Nanobody mutations against a Bartonella Sel1 repeat protein

The starting design is a 118-residue nanobody that sits against helices and adjoining loops of a Sel1 repeat-containing protein from Bartonella australis. All structures and binding effects here are predicted rather than measured.

Target sequence: MYDYGQGAAQDYPEAVKWYQLAAQQGHALAQHNLGIIHRDGLGAAQNYEAAYMWSIVSLSQQQNFRTLRLRDHVASQLSQKQIARAQKATQLCINSDYKNC

Starting nanobody, numbered sequentially rather than by an antibody scheme: QVKLEESGGGLVQAGGSLRLSCAASGSTFGIQDMGWFRQAPGKEREFVADIELVAGLTYYADSVKGRFTIYRDNYKNTVYLQMNSLKPEDTAVYYCNARLLFTNTDYWGQGTQVTVSS

This is the structural model for those sequences.
């Protein structure tokens, strides 16, 4: 049973790596999934500012009710200063064609 | 493999209520959210409601807000759709959907018929 159950738990950091590569290529679903990953700390440290940034980056390419829900939830957990910081990170990410996120 | 089993559909008069259930079984690790879509004859499948299994966050189509409520059980492997104040335009086959995060894979139930008579 070498693959039984191992892929799910032990592959989180590897899956995050693949989502990061896809997100940097402009894939809106990967950008959304990075947002979920950072909100929930799945294979990466929990980071609501990063989750907010990725949700906005994803929404700039594709409207999605799941991404709107993600954005609104993480925004409710952030201060105005944190939101402003995340919005600057969002602009840098988009302006660099998703390379400096 | 994820298997989705729907129940609770049927015939009801306008203004009535139904509760749909969808149980997920099999390899349910990584299900991020579950929800409901519906398809009336000759129409495209349309979104109805969705819930994130861990966070409990919900989202509703405008056409059902205030009438339908989605919620999950304590074990987070079954979702329910409480449908109140049903209208003839709610008549459709209702499909359960589960979306997995790490595989970007959607699973669909076989559908359950809801018929609302005038």

The binder's CDR3 loop lays Leu101 and Phe102 on a largely hydrophobic target patch including Tyr12, Tyr19, Ile36 and Ile37. Binder Asp33, Asp50 and Glu52 form salt bridges among target Arg39, Arg66 and Arg69, while binder Phe47 and Tyr59 rest on target Phe65. Each mutant is built on and compared with the baseline, the best design so far.

Problem. How should Phe102Val, in CDR3, rank against the baseline?

Solution. It is predicted to rank level, and is not kept. Phenylalanine touches target Tyr12, Ala15, Tyr19 and Ile37, whereas valine retains only Tyr12. Binder Leu101 picks up target Ile37, perhaps compensating.

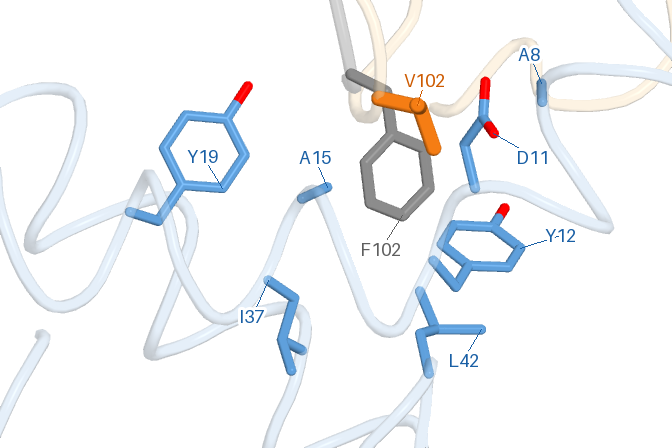
Phe102Val near target Tyr12, Tyr19 and Ile37, with the old side chain gray, the new one orange and target residues blue. Dashes in these pictures mark polar contacts in a single prediction; some don't hold up in repeat predictions, and the text doesn't count them.

Problem. Is Phe29Leu in CDR1, paired with Phe102Ile, worth making for tighter binding?

Solution. Probably not, as predicted binding is about unchanged. Position 29 moves from target Ala8 and Tyr12 to Asp3, Tyr4 and Gly5, and Ile102 keeps only target Tyr12. Both rings appear dispensable, though the baseline stays.

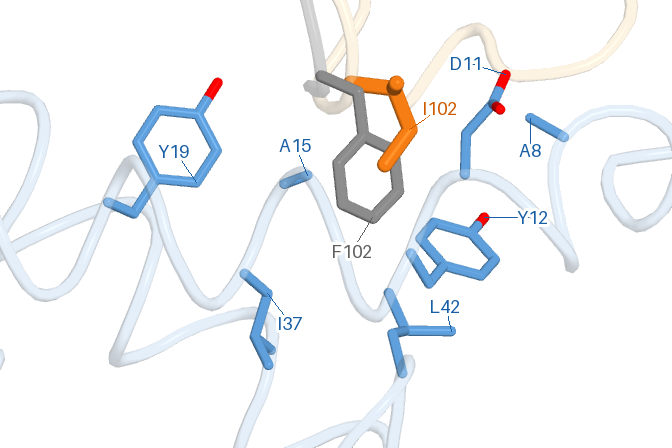
Phe102Ile near target Tyr12, Ala15 and Tyr19.

Problem. Does Arg99Ala, in CDR3, improve binding?

Solution. No, the prediction is a regression. Alanine avoids a like charge beside target Arg66, but gives up most packing there and a hydrogen bond to target Asn33. Binder Asn104 also releases target Tyr19. The lost reach probably outweighs the relieved repulsion.

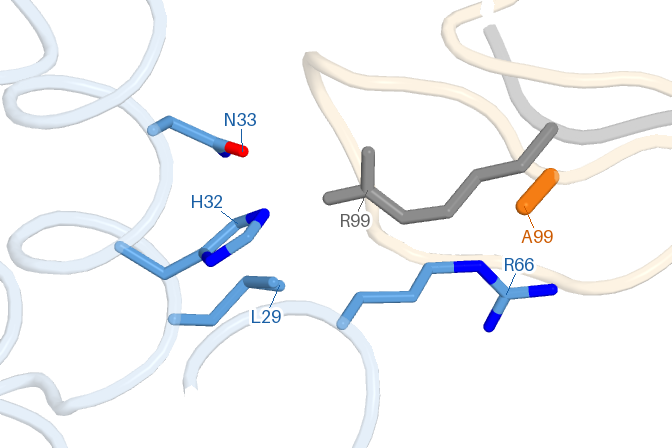
Arg99Ala beside target Asn33 and Arg66.

Problem. Does Ile51Val, in CDR2, bind more tightly or more loosely?

Solution. More loosely, by prediction. Both side chains merely graze target Arg69, so direct contact explains little. Binder Phe29, Gln32 and Asn104 lose contacts, suggesting an indirect effect.

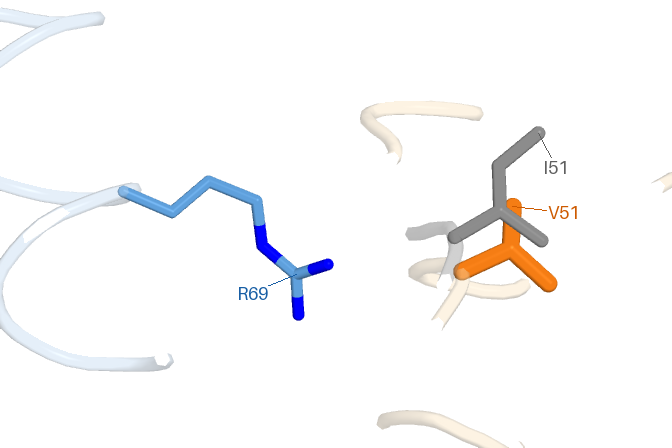
Ile51Val near target Arg69.

Problem. What is the likely effect of Thr58Ile, in CDR2?

Solution. A loss in binding is predicted. Threonine brushes target Arg69, while isoleucine finds no lasting partner. The binder shifts, and its Phe47 and Asp50 leave target Phe65, possibly contributing to the loss.

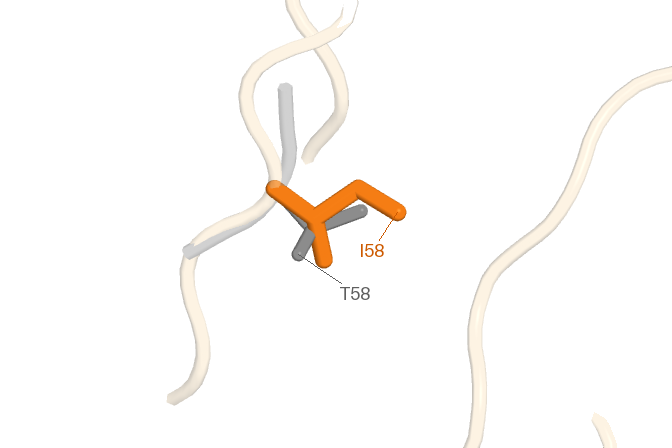
Thr58Ile with the old binder laid onto the new pose and no target residue close enough to draw.

Problem. Where does Ala55Tyr, in CDR2, rank?

Solution. It is computed to be level, and is dropped. Alanine hardly reaches target Arg39, whereas tyrosine packs against Arg39 and His73 and hydrogen-bonds to Asp40. However, binder Glu52 loses its bridge to target Arg69 and nears the like-charged Asp40, which may cancel the benefit.

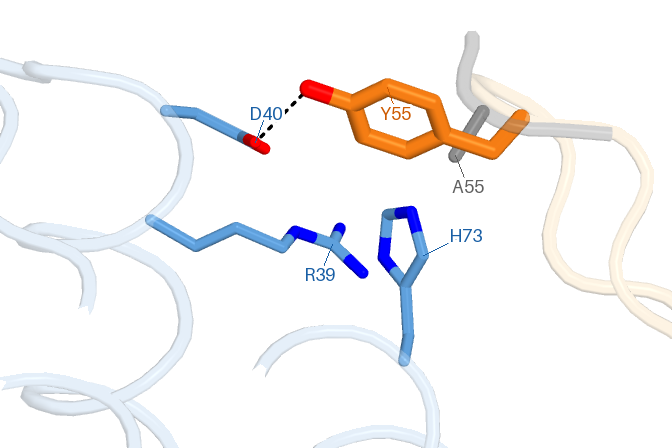
Ala55Tyr beside target Arg39, Asp40 and His73.

Problem. Is Phe29Ser, in CDR1, worth synthesizing?

Solution. Yes, it is predicted to bind better and becomes the baseline. The ring on target Ala8 and Tyr12 gives way to a small polar group against Asp3. Binder Val54 gains target Tyr2, while binder Asn104 loses Tyr19. These exchanges do not clearly explain the gain.

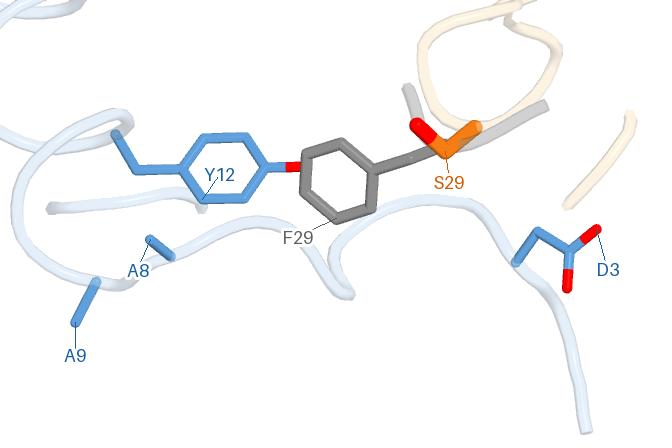
Phe29Ser near target Asp3, Ala8 and Tyr12.

Problem. Is Glu52Lys with Leu53Tyr, both in CDR2, an improvement?

Solution. No, predicted binding is far worse, and the mutant cannot be placed reliably. Glu52 bridges target Arg39 and Arg69, while Leu53 has no regular partner. Putting lysine between two arginines is the likelier culprit, though it is not tested alone.

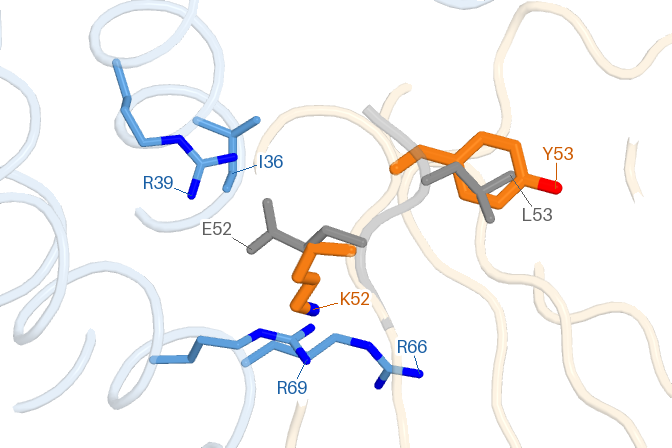
Glu52Lys and Leu53Tyr laid onto the earlier design's pose, near target Arg39 and Arg69.

Problem. Does Glu52Trp with Tyr59Ile, both in CDR2, tighten or loosen binding?

Solution. It is predicted to loosen binding greatly, leaving no dependable pose. Tryptophan cannot replace the glutamate's salt bridges, and isoleucine removes a ring lying on target Phe65 and Arg69. Either could be responsible.

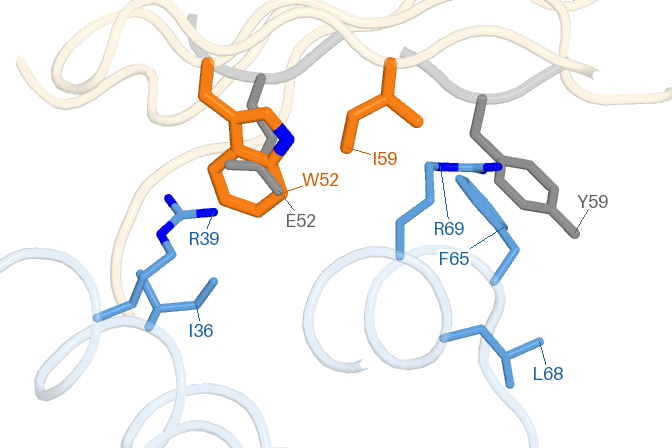
Glu52Trp and Tyr59Ile near target Arg39, Phe65 and Arg69.

Problem. What should follow from Arg99Tyr with Phe102Leu, both in CDR3?

Solution. A gain is predicted, and both mutations join the baseline. Tyr99 keeps the packing on target Arg66 without arginine's repulsion and hydrogen-bonds to target Asn33. Binder Asp106 now bridges to Arg66, while Leu102 retains only target Tyr12. A large neutral residue plausibly suits position 99, but the pair shares the credit.

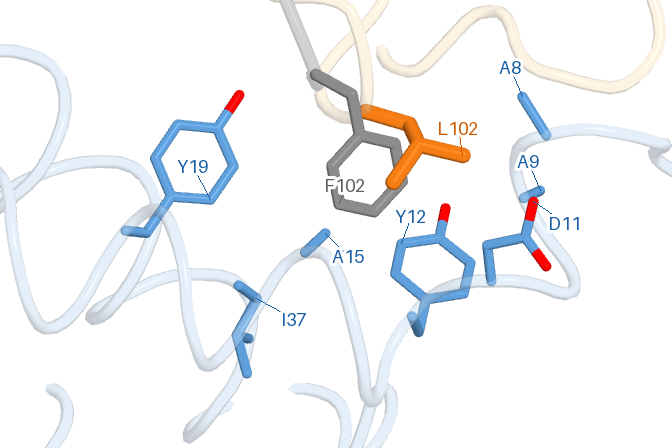
Phe102Leu near target Tyr12, Tyr19 and Ile37.

Problem. How does Asp50Ile in CDR2, with the reversion Tyr99Arg, rank?

Solution. Far below the baseline, by prediction. Ile50 still touches target Phe65 but loses the salt bridge and backbone hydrogen bond to Arg69. Arg99 again puts positive charge beside target Arg66, and the pose shifts. Both mutations plausibly worsen the charge match.

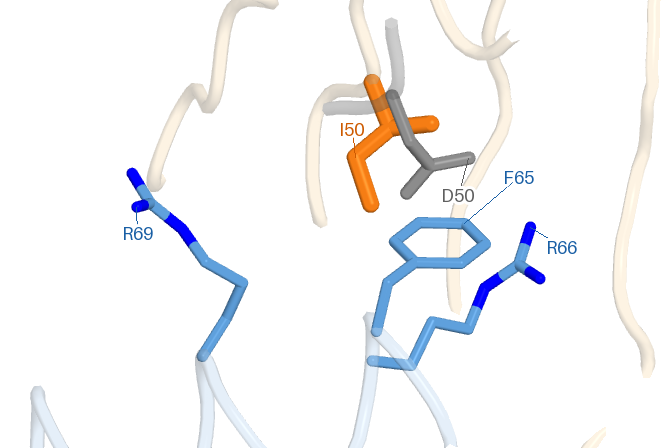
Asp50Ile beside target Phe65, Arg66 and Arg69.

Problem. Is Gln32His, in CDR1, worth making?

Solution. No, it is expected to bind far worse. Glutamine skims target Ile36, Arg39 and Asp40, and histidine packs on Ile36. Binder Leu101 loses target Ile37 and binder Glu52 nears target Asp40, but these changes hardly account for so large a drop.

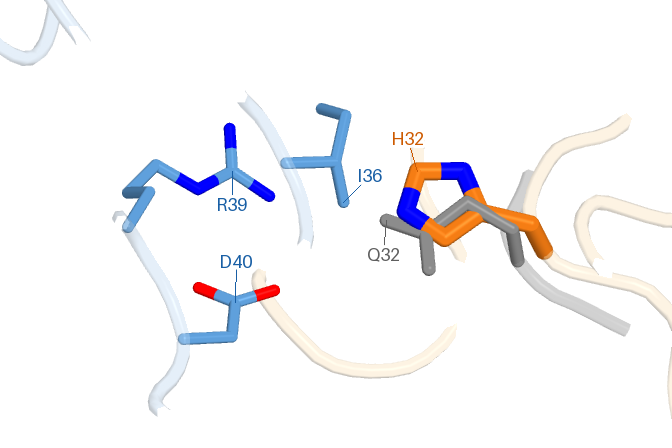
Gln32His beside target Ile36, Arg39 and Asp40.

Problem. Does Leu57Arg with Tyr59Asp, both in CDR2, improve binding?

Solution. No, a large regression is predicted, with no trustworthy pose. Leu57 lies on target Arg69 and His73, and Tyr59 on target Phe65, Leu68 and Arg69. Two charged replacements probably spoil this packing.

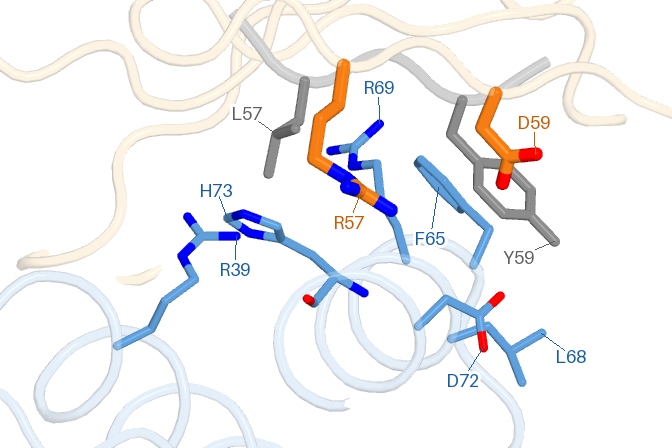
Leu57Arg and Tyr59Asp near target Phe65, Arg69 and His73.

Problem. Is binding tighter or looser with Thr28Ile, in CDR1?

Solution. Neither, according to the prediction, so the baseline stays. Threonine and isoleucine both lack a steady target partner, consistent with a position outside the interface.

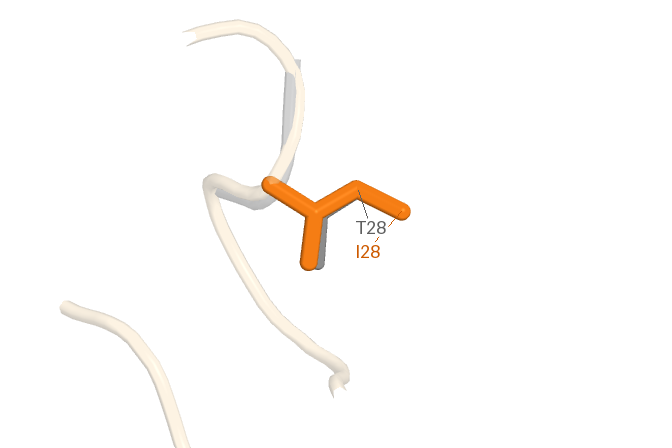
Thr28Ile, with no target residue close enough to draw.

Problem. What is the likely effect of Asp33Lys, in CDR1?

Solution. Predicted binding improves, and the mutation is kept. Salt bridges to target Arg66 and Arg69 give way to a like charge near Arg66, so local chemistry does not explain it. The binder resettles, losing its Phe47 and Asp50 contacts with target Phe65. Its Gln32 now packs on target Ile36 and Leu42, and its Val54 on target Asp40. The gain may come from this new seating.

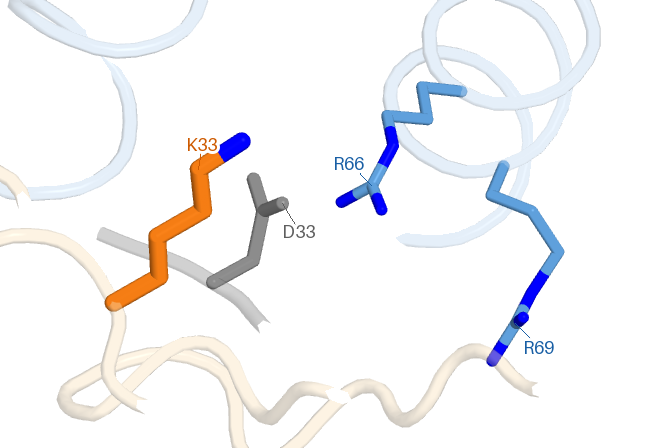
Asp33Lys beside target Arg66 and Arg69.

Problem. Where does Lys33Ser in CDR1, with Leu102Ile in CDR3, rank?

Solution. It is predicted to fall far below the baseline. Ser33 hydrogen-bonds to target Arg66, but Ile102 trades target Ala15, Ile37 and Leu42 for Tyr12 and a backbone bond to Tyr19. The binder shifts back onto target Phe65, and its Gln32 loses its packing. The pair may undo the new seating.

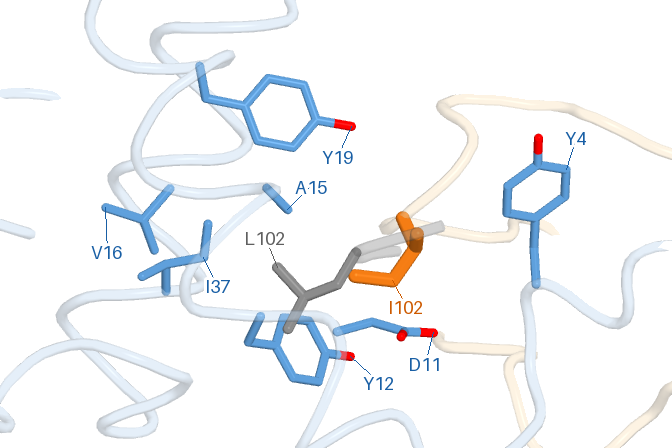
Leu102Ile near target Tyr12, Ala15 and Ile37.

Problem. Is Leu101Asn, in CDR3, worth synthesizing?

Solution. No, predicted binding is far weaker. The backbone hydrogen bond to target Tyr19 survives, but packing on Tyr19, Asn33, Ile36 and Ile37 disappears. A polar amide seems a poor match for this mostly hydrophobic patch.

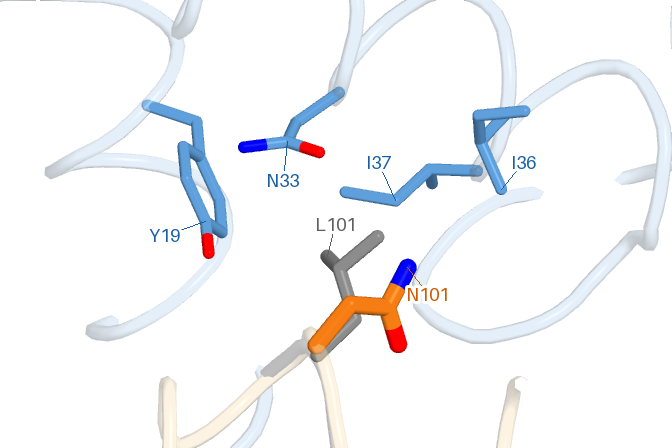
Leu101Asn among target Tyr19, Asn33, Ile36 and Ile37.

Problem. Is Thr58Gln with Tyr59Glu, both in CDR2, an improvement?

Solution. No, the prediction is a large regression. Position 58 keeps its backbone bond to target Arg69, but position 59 loses target Phe65 and Arg69, retaining only Arg66 as the pose shifts. The missing ring is a plausible cause, though Tyr59 is never changed alone.

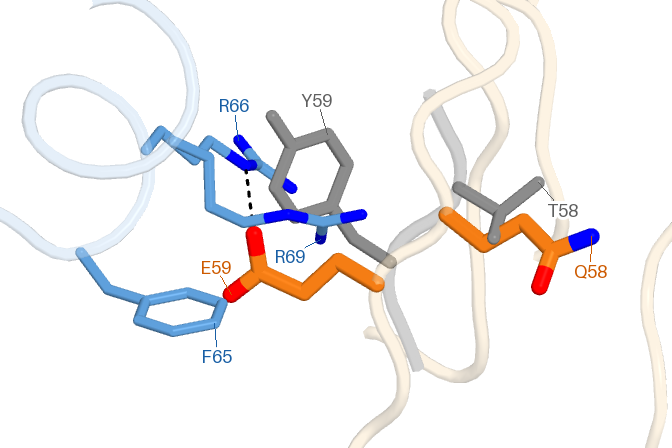
Thr58Gln and Tyr59Glu near target Phe65, Arg66 and Arg69.

The best design carries Phe29Ser, Asp33Lys, Arg99Tyr and Phe102Leu. It is predicted to bind far better than the start, with a confidently modelled interface.

Final nanobody: QVKLEESGGGLVQAGGSLRLSCAASGSTSGIQKMGWFRQAPGKEREFVADIELVAGLTYYADSVKGRFTIYRDNYKNTVYLQMNSLKPEDTAVYYCNAYLLLTNTDYWGQGTQVTVSS

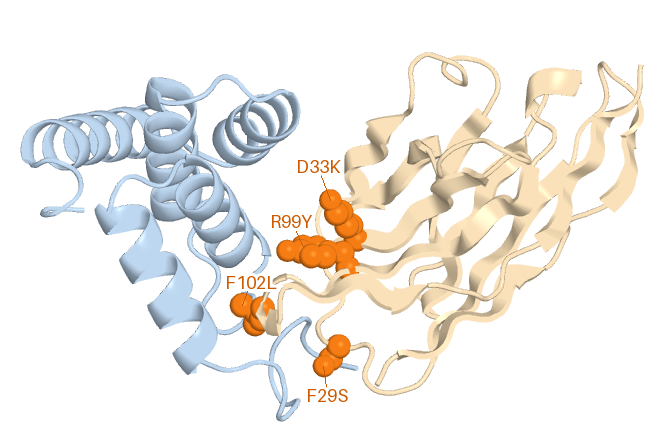
The final complex, with the target pale blue, the binder pale orange and side chains that differ from the start as orange spheres.

The predictions favor a binder that covers the target's hydrophobic patch, with Leu101 against target Tyr19, Ile36 and Ile37 and Leu102 against target Ala15, Ile37 and Leu42. Along the arginine-rich surface, they favor acidic Asp50 and Glu52 facing target Arg66 and Arg39, with Leu57 and aromatic Tyr59 packing around target Phe65, Arg69 and His73. Support for those four binder positions comes from paired mutations.

The predictions also favor small, polar Ser29, large, neutral Tyr99 (introduced alongside Leu102), and keeping Gln32, Ile51 and Thr58. They disfavor asparagine at 101, alanine at 99, and mutants that remove the CDR2 acids or put charges at 57 and 59. Lys33 is favored despite lying near target Arg66, so charge pairing needs to be judged together with how the whole binder sits.